Target, a bacterial serine acetyltransferase: MFDNIKSDISRFSAGRVTVRIFLRCLLSQGFQAILVYRFFHWLRSKNVPAQPFRFIVERFIEITTGISIPAECKIGKGFRIHHFGGIIFHPTVRLGDNCTVYHEVTIGDRGGYGGAAKIGNNVLIGAGAKIIGEITIGDNCIIGANTVLTKDLPFNYLAVGNPCQLRPRSLENDE

Starting binder, a 78-residue miniprotein: SEVEEIIREAAGNATVEIVMLAEDHYYVLIKADSPEDLKISLERIIEKLREYALLRGRELEVEILRAGKKYIDITVEV

The site spans target loops and the strand residues Leu158, Val160 and Arg167. Binder strand 1 lies along it: Met20 and Leu21 form backbone hydrogen bonds with target Ala145 and Ala127, Leu21 and Ala22 rest against target Tyr102, and Val19 meets target Val160. Binder Glu17 and Asp73 form salt bridges with target Arg167 and Arg169, respectively.

All structures and binding effects described here are computed, not measured. Each variant is compared with its parent, the best design up to that point. Mutations are always in the binder, and residues numbered 80 or above belong to the target.

## Variant 1

Lys69Glu + Tyr71Phe is predicted to be affinity-neutral. Loop residue 69 gives up a faint contact with Asp174, while the ring at 71, on strand 4, shifts from Ser170 to Glu172. The tyrosine hydroxyl appears dispensable, and the charge reversal is tolerated alongside its loss. The parent stays.

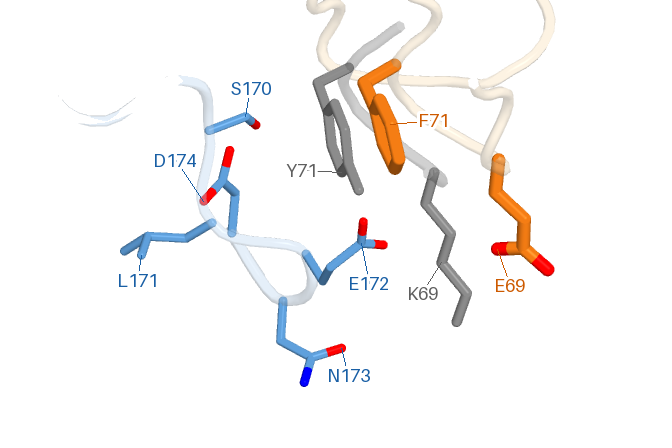
Tyr71Phe and Lys69Glu near target Ser170 through Asp174, with old side chains gray, new ones orange and target residues blue. Here and below, any dashes link polar atoms that lie close in one sampled model; only those that persist from model to model count as bonds in the text.

## Variant 2

With Ala22Ile + Tyr71Asn, predicted affinity falls below the parent's. Ile22 reaches beyond Tyr102 to His103 and Ala127, but Asn71 only grazes Ser170 and Glu172, and Glu17 slips off Leu158. Losing the broad aromatic surface at 71 may outweigh the added contacts, or the branched isoleucine may fit poorly. Neither mutation is kept.

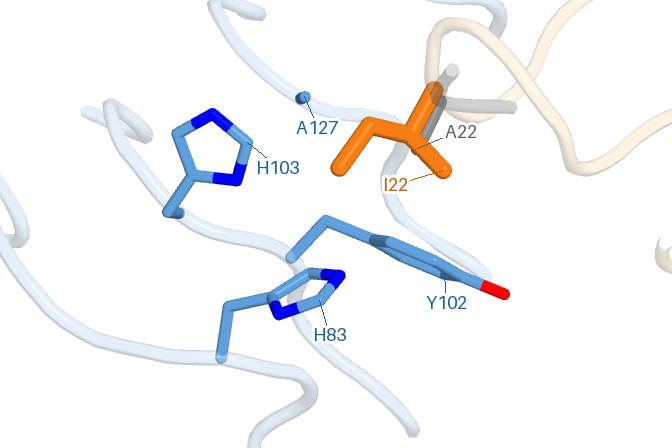
Ala22Ile with target His83, Tyr102, His103 and Ala127.

## Variant 3

For Glu17Gly + Leu21Ala, the computed effect on binding is strongly unfavorable. Gly17 loses both the Arg167 salt bridge and the contact with Leu158. Ala21 still meets Tyr102 and bonds to the Ala127 backbone, but offers less nonpolar surface. Glycine also tends to destabilize strands, so either mutation could be responsible. Both are discarded.

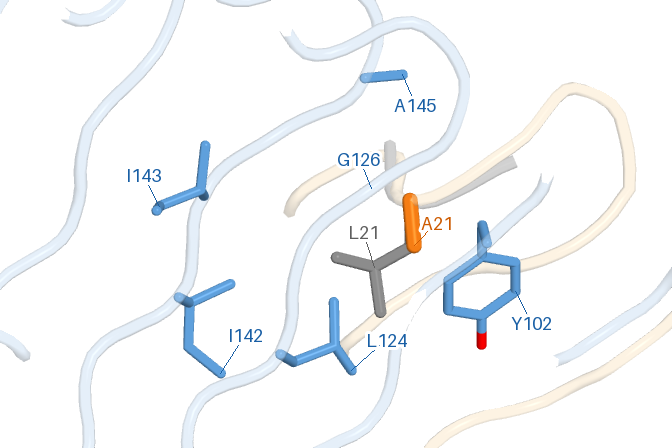
Leu21Ala among target Tyr102, Leu124, Gly126, Ile142 and Ala145.

## Variant 4

Tyr71Gly + Asp73Phe is predicted to be sharply affinity-reducing. Gly71 merely brushes Asp174, and Phe73 lies against Arg169 and Leu171 where aspartate formed a salt bridge. Binder Tyr27 also leaves Leu158, and Arg66 loses its hydrogen bond to Asn156. Nonpolar contact seems a poor substitute for charge pairing, although glycine in strand 4 may contribute. The parent stands.

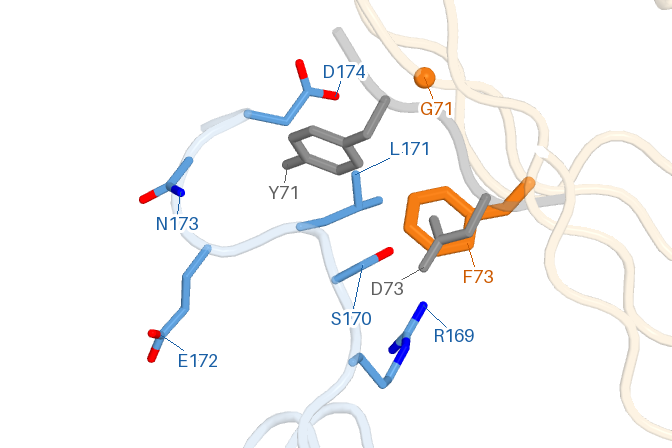
Tyr71Gly and Asp73Phe beside target Arg169 through Asp174.

## Variant 5

Leu21Arg + Tyr27Leu lowers predicted affinity far below the parent's. No reliable binding geometry emerges, so only the original contacts offer clues. Tyr27, on strand 2, ordinarily covers Ile142, Leu158 and Arg169 and hydrogen-bonds to that arginine. Leucine lacks its reach and hydroxyl, while Arg21 would bring charge into a largely nonpolar patch. The pair is dropped.

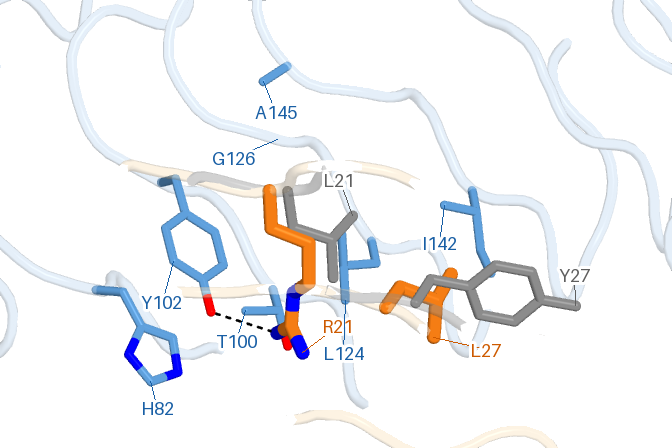
Leu21Arg and Tyr27Leu with target residues including Tyr102, Leu124, Ile142 and Ala145.

## Variant 6

Ala22Val + Tyr27Met receives a strongly unfavorable binding prediction and is set aside. The modelled placement is again too uncertain to assign contacts. Since the larger isoleucine at 22 still allowed a defined complex, suspicion falls mainly on replacing the ring and hydroxyl of Tyr27 with flexible methionine.

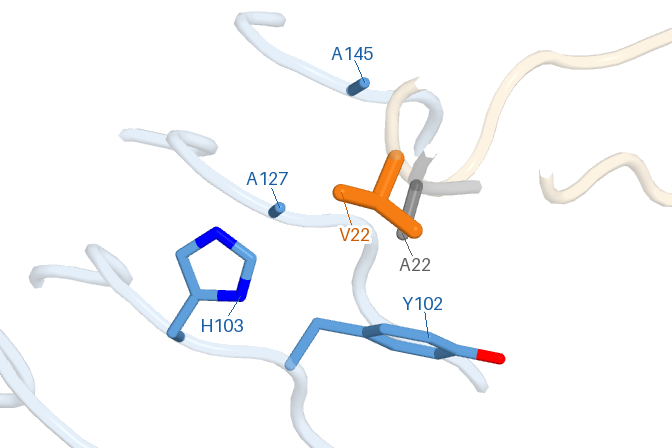
Ala22Val with target Tyr102, His103, Ala127 and Ala145.

## Variant 7

The prediction for Lys31Tyr + Lys69His is affinity-neutral. Tyr31, on strand 2, reaches Leu171 and Glu172, whereas lysine had no lasting partner. His69 loses the marginal contact with Asp174. Extra contact at this edge evidently need not bring a net gain, and the parent is retained.

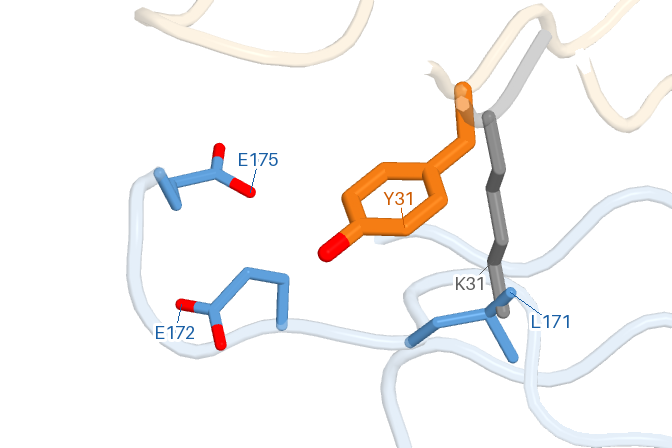
Lys31Tyr near target Leu171, Glu172 and Glu175.

## Variant 8

With Lys39Arg + Ile72Val, predicted affinity roughly matches the parent's. Neither position 39, in helix 2, nor position 72, in strand 4, engages the target steadily before or after. Both mutations preserve side-chain character, which probably explains their tolerance. Neither is carried forward.

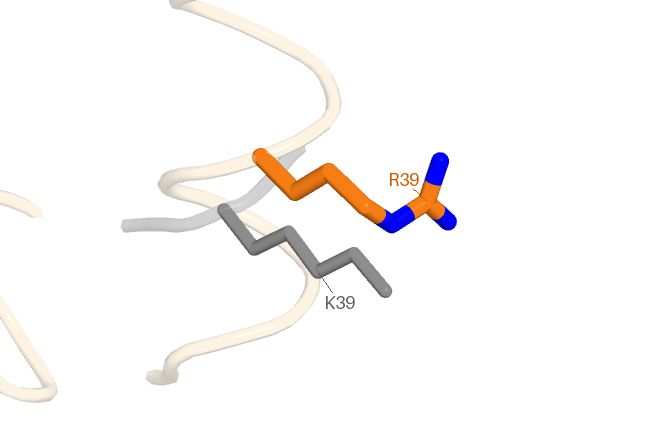
Lys39Arg, with no target residue close enough to be drawn.

## Variant 9

For Glu17Tyr + Glu77Arg, the computed effect on binding is neutral. Tyr17 lies against Arg167, replacing the salt bridge and giving up Leu158. Position 77, on strand 4, trades a glancing contact with His82 for one with His83. An aromatic ring can associate favorably with arginine, so position 17 may need a substantial side chain more than a negative charge. The parent stays.

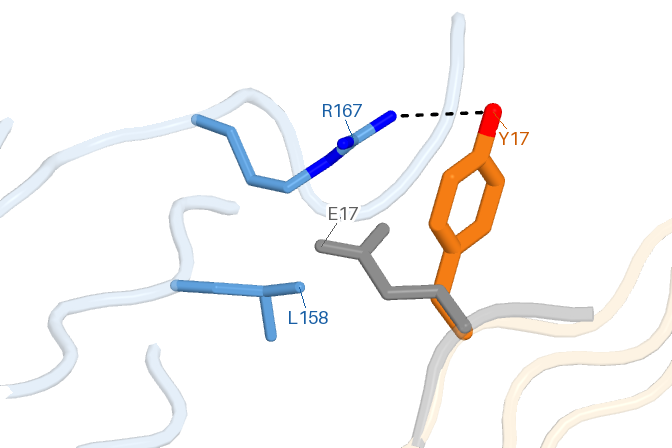
Glu17Tyr beside target Leu158 and Arg167.

## Variant 10

Leu29Gln + Lys31Arg is predicted to be affinity-enhancing and becomes the parent. On strand 2, position 29 shifts its light contact from Arg169 to Ser170, and Arg31 now skims Ser170, Leu171 and Asp174. Binder Val19 also gains contact with Leu158. Long polar side chains plausibly suit this polar, partly acidic stretch, but the new contacts of both are tenuous, and neither mutation can be credited alone.

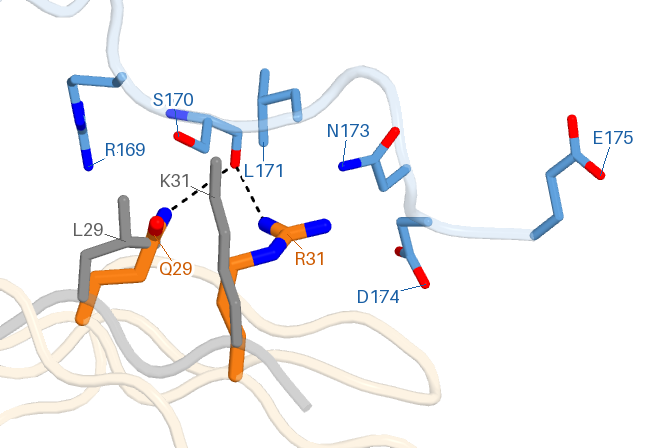
Lys31Arg and Leu29Gln near target Arg169, Ser170, Leu171 and Asp174.

## Variant 11

Met20Tyr + Arg66Gln decreases predicted affinity and is not kept. Tyr20 preserves the backbone hydrogen bond and packing with Ala145. On strand 3, Gln66 only grazes Asn156 and Arg169, where arginine hydrogen-bonded to the former and leaned against the latter. Those interactions may be worth more than relief from neighboring positive charges, though a cost from Tyr20 remains possible.

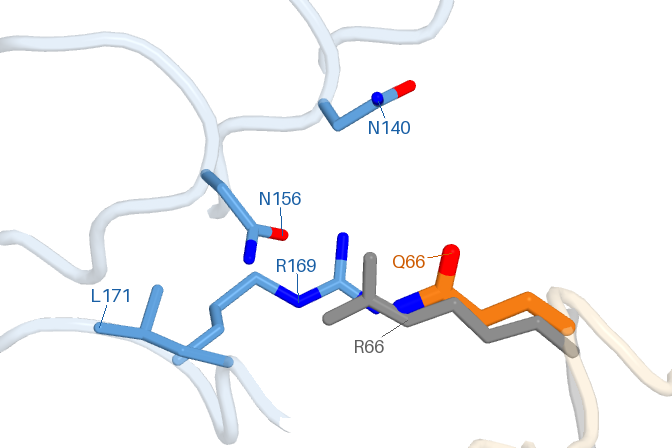
Arg66Gln with target Asn140, Asn156, Arg169 and Leu171.

## Variant 12

The binding prediction for Leu21Glu + Asp73Asn is strongly unfavorable. Glu21 keeps the backbone bond to Ala127 but moves from Tyr102 and Gly126 to Leu124, placing a carboxylate beside hydrocarbon. Asn73, similar in shape to aspartate but uncharged, scarcely reaches Arg169. The contacts of Glu17 with Leu158, Glu63 with Arg80 and Arg66 with Asn156 also lapse. Either mutation could account for the decline, and both are rejected.

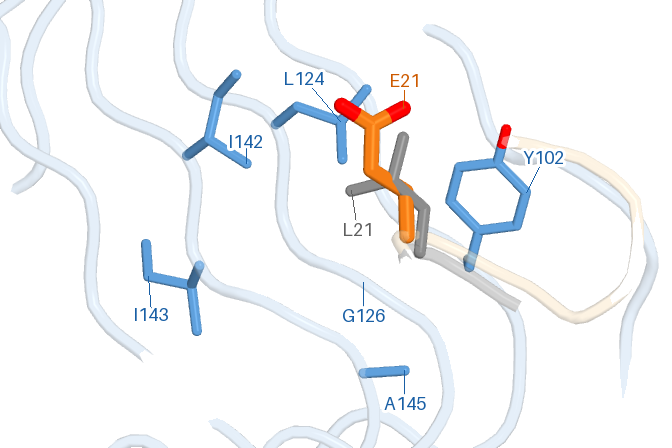
Leu21Glu among target Tyr102, Leu124, Gly126, Ile142 and Ala145.

## Variant 13

Tyr27Phe + Arg31Tyr is predicted to be affinity-reducing. Phe27 retains Ile142 but loses Leu158 and Arg169, including the hydrogen bond, and Tyr31 finds no stable partner. Strand 1 gains contacts with Ile142 and Leu124, while Glu17 leaves Leu158 and Arg66 releases Asn156. The Tyr27 hydroxyl may hold its ring in position, although removing Arg31 could also matter. The parent stands.

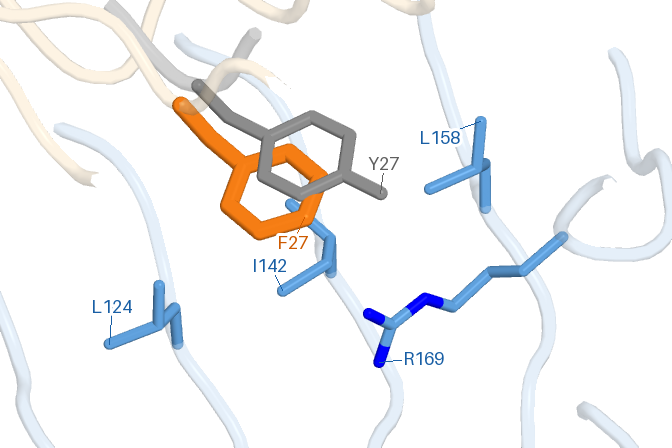
Tyr27Phe with target Leu124, Ile142, Leu158 and Arg169.

## Variant 14

Lys70Arg + Thr75Val raises predicted affinity and becomes the parent. Loop residue Arg70 settles against Glu175, whereas lysine only brushed Asp174. Val75, on strand 4, lightly touches Tyr102 as well as Leu124. Arginine plausibly complements the target's acidic end, and valine its nonpolar patch, but their contributions are not separated. The gain comes despite the loss of binder His25's hydrogen bond to Tyr102.

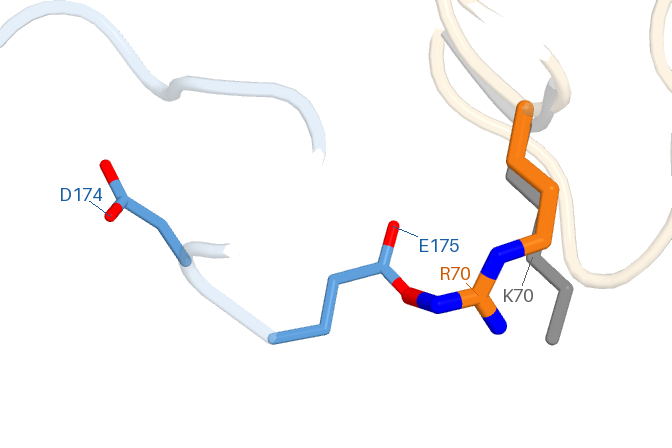
Lys70Arg beside target Asp174 and Glu175.

## Variant 15

For His25Gly + Glu77Asn, the computed effect on binding is neutral. Gly25, on strand 2, gives up most of the contact with Tyr102, while previously unengaged position 77 now hydrogen-bonds to it. Binder Asp24 gains a hydrogen bond to His83, Glu61 takes over Arg80 as Glu63 turns to target Arg11, and Glu17 leaves Leu158. These exchanges may roughly cancel. The parent stays.

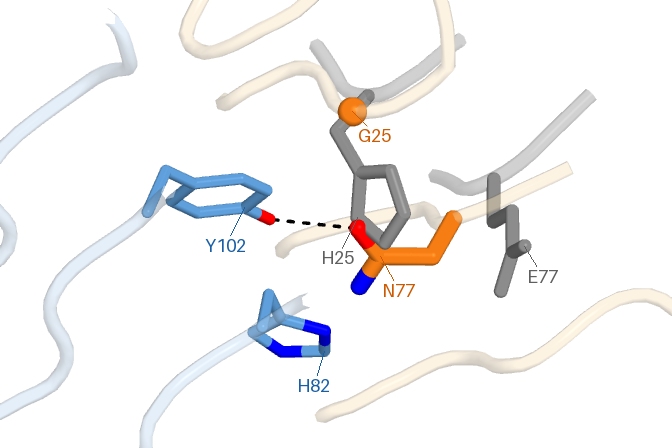
His25Gly and Glu77Asn near target His82 and Tyr102.

## What the target asks of a binder

The best design is variant 14, which carries Leu29Gln + Lys31Arg + Lys70Arg + Thr75Val: SEVEEIIREAAGNATVEIVMLAEDHYYVQIRADSPEDLKISLERIIEKLREYALLRGRELEVEILRAGKRYIDIVVEV

It is predicted to bind better than the starting design, with a confidently modelled interface in which Gln29 hydrogen-bonds to the Ser170 backbone.

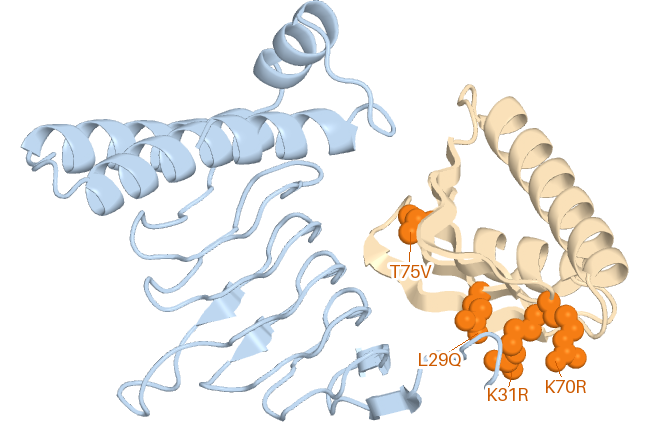
The final complex, with the target pale blue, the binder pale orange and side chains that differ from the start as orange spheres.

Because mutations come in pairs, preferences at single positions are inferences. The predictions favor a strand that bonds through the backbone of binder residues 20 and 21 to target Ala145 and Ala127, with nonpolar Val19 and Leu21 and a small Ala22 alongside. Around target Arg169 they favor Tyr27, with both ring and hydroxyl, a negative charge at 73, and Arg66 reaching Asn156. Position 17 accepts glutamate or tyrosine against Arg167, and position 71 accepts either tyrosine or phenylalanine.

At the periphery, the predictions favor Gln29 with Arg31 near Ser170, and Arg70 by the acidic end together with Val75 near Leu124. Positions 25, 69 and 77 appear more permissive. The changes to avoid are replacing Tyr27, shrinking or charging Leu21, neutralizing Asp73, and cutting position 17 or 71 back to glycine.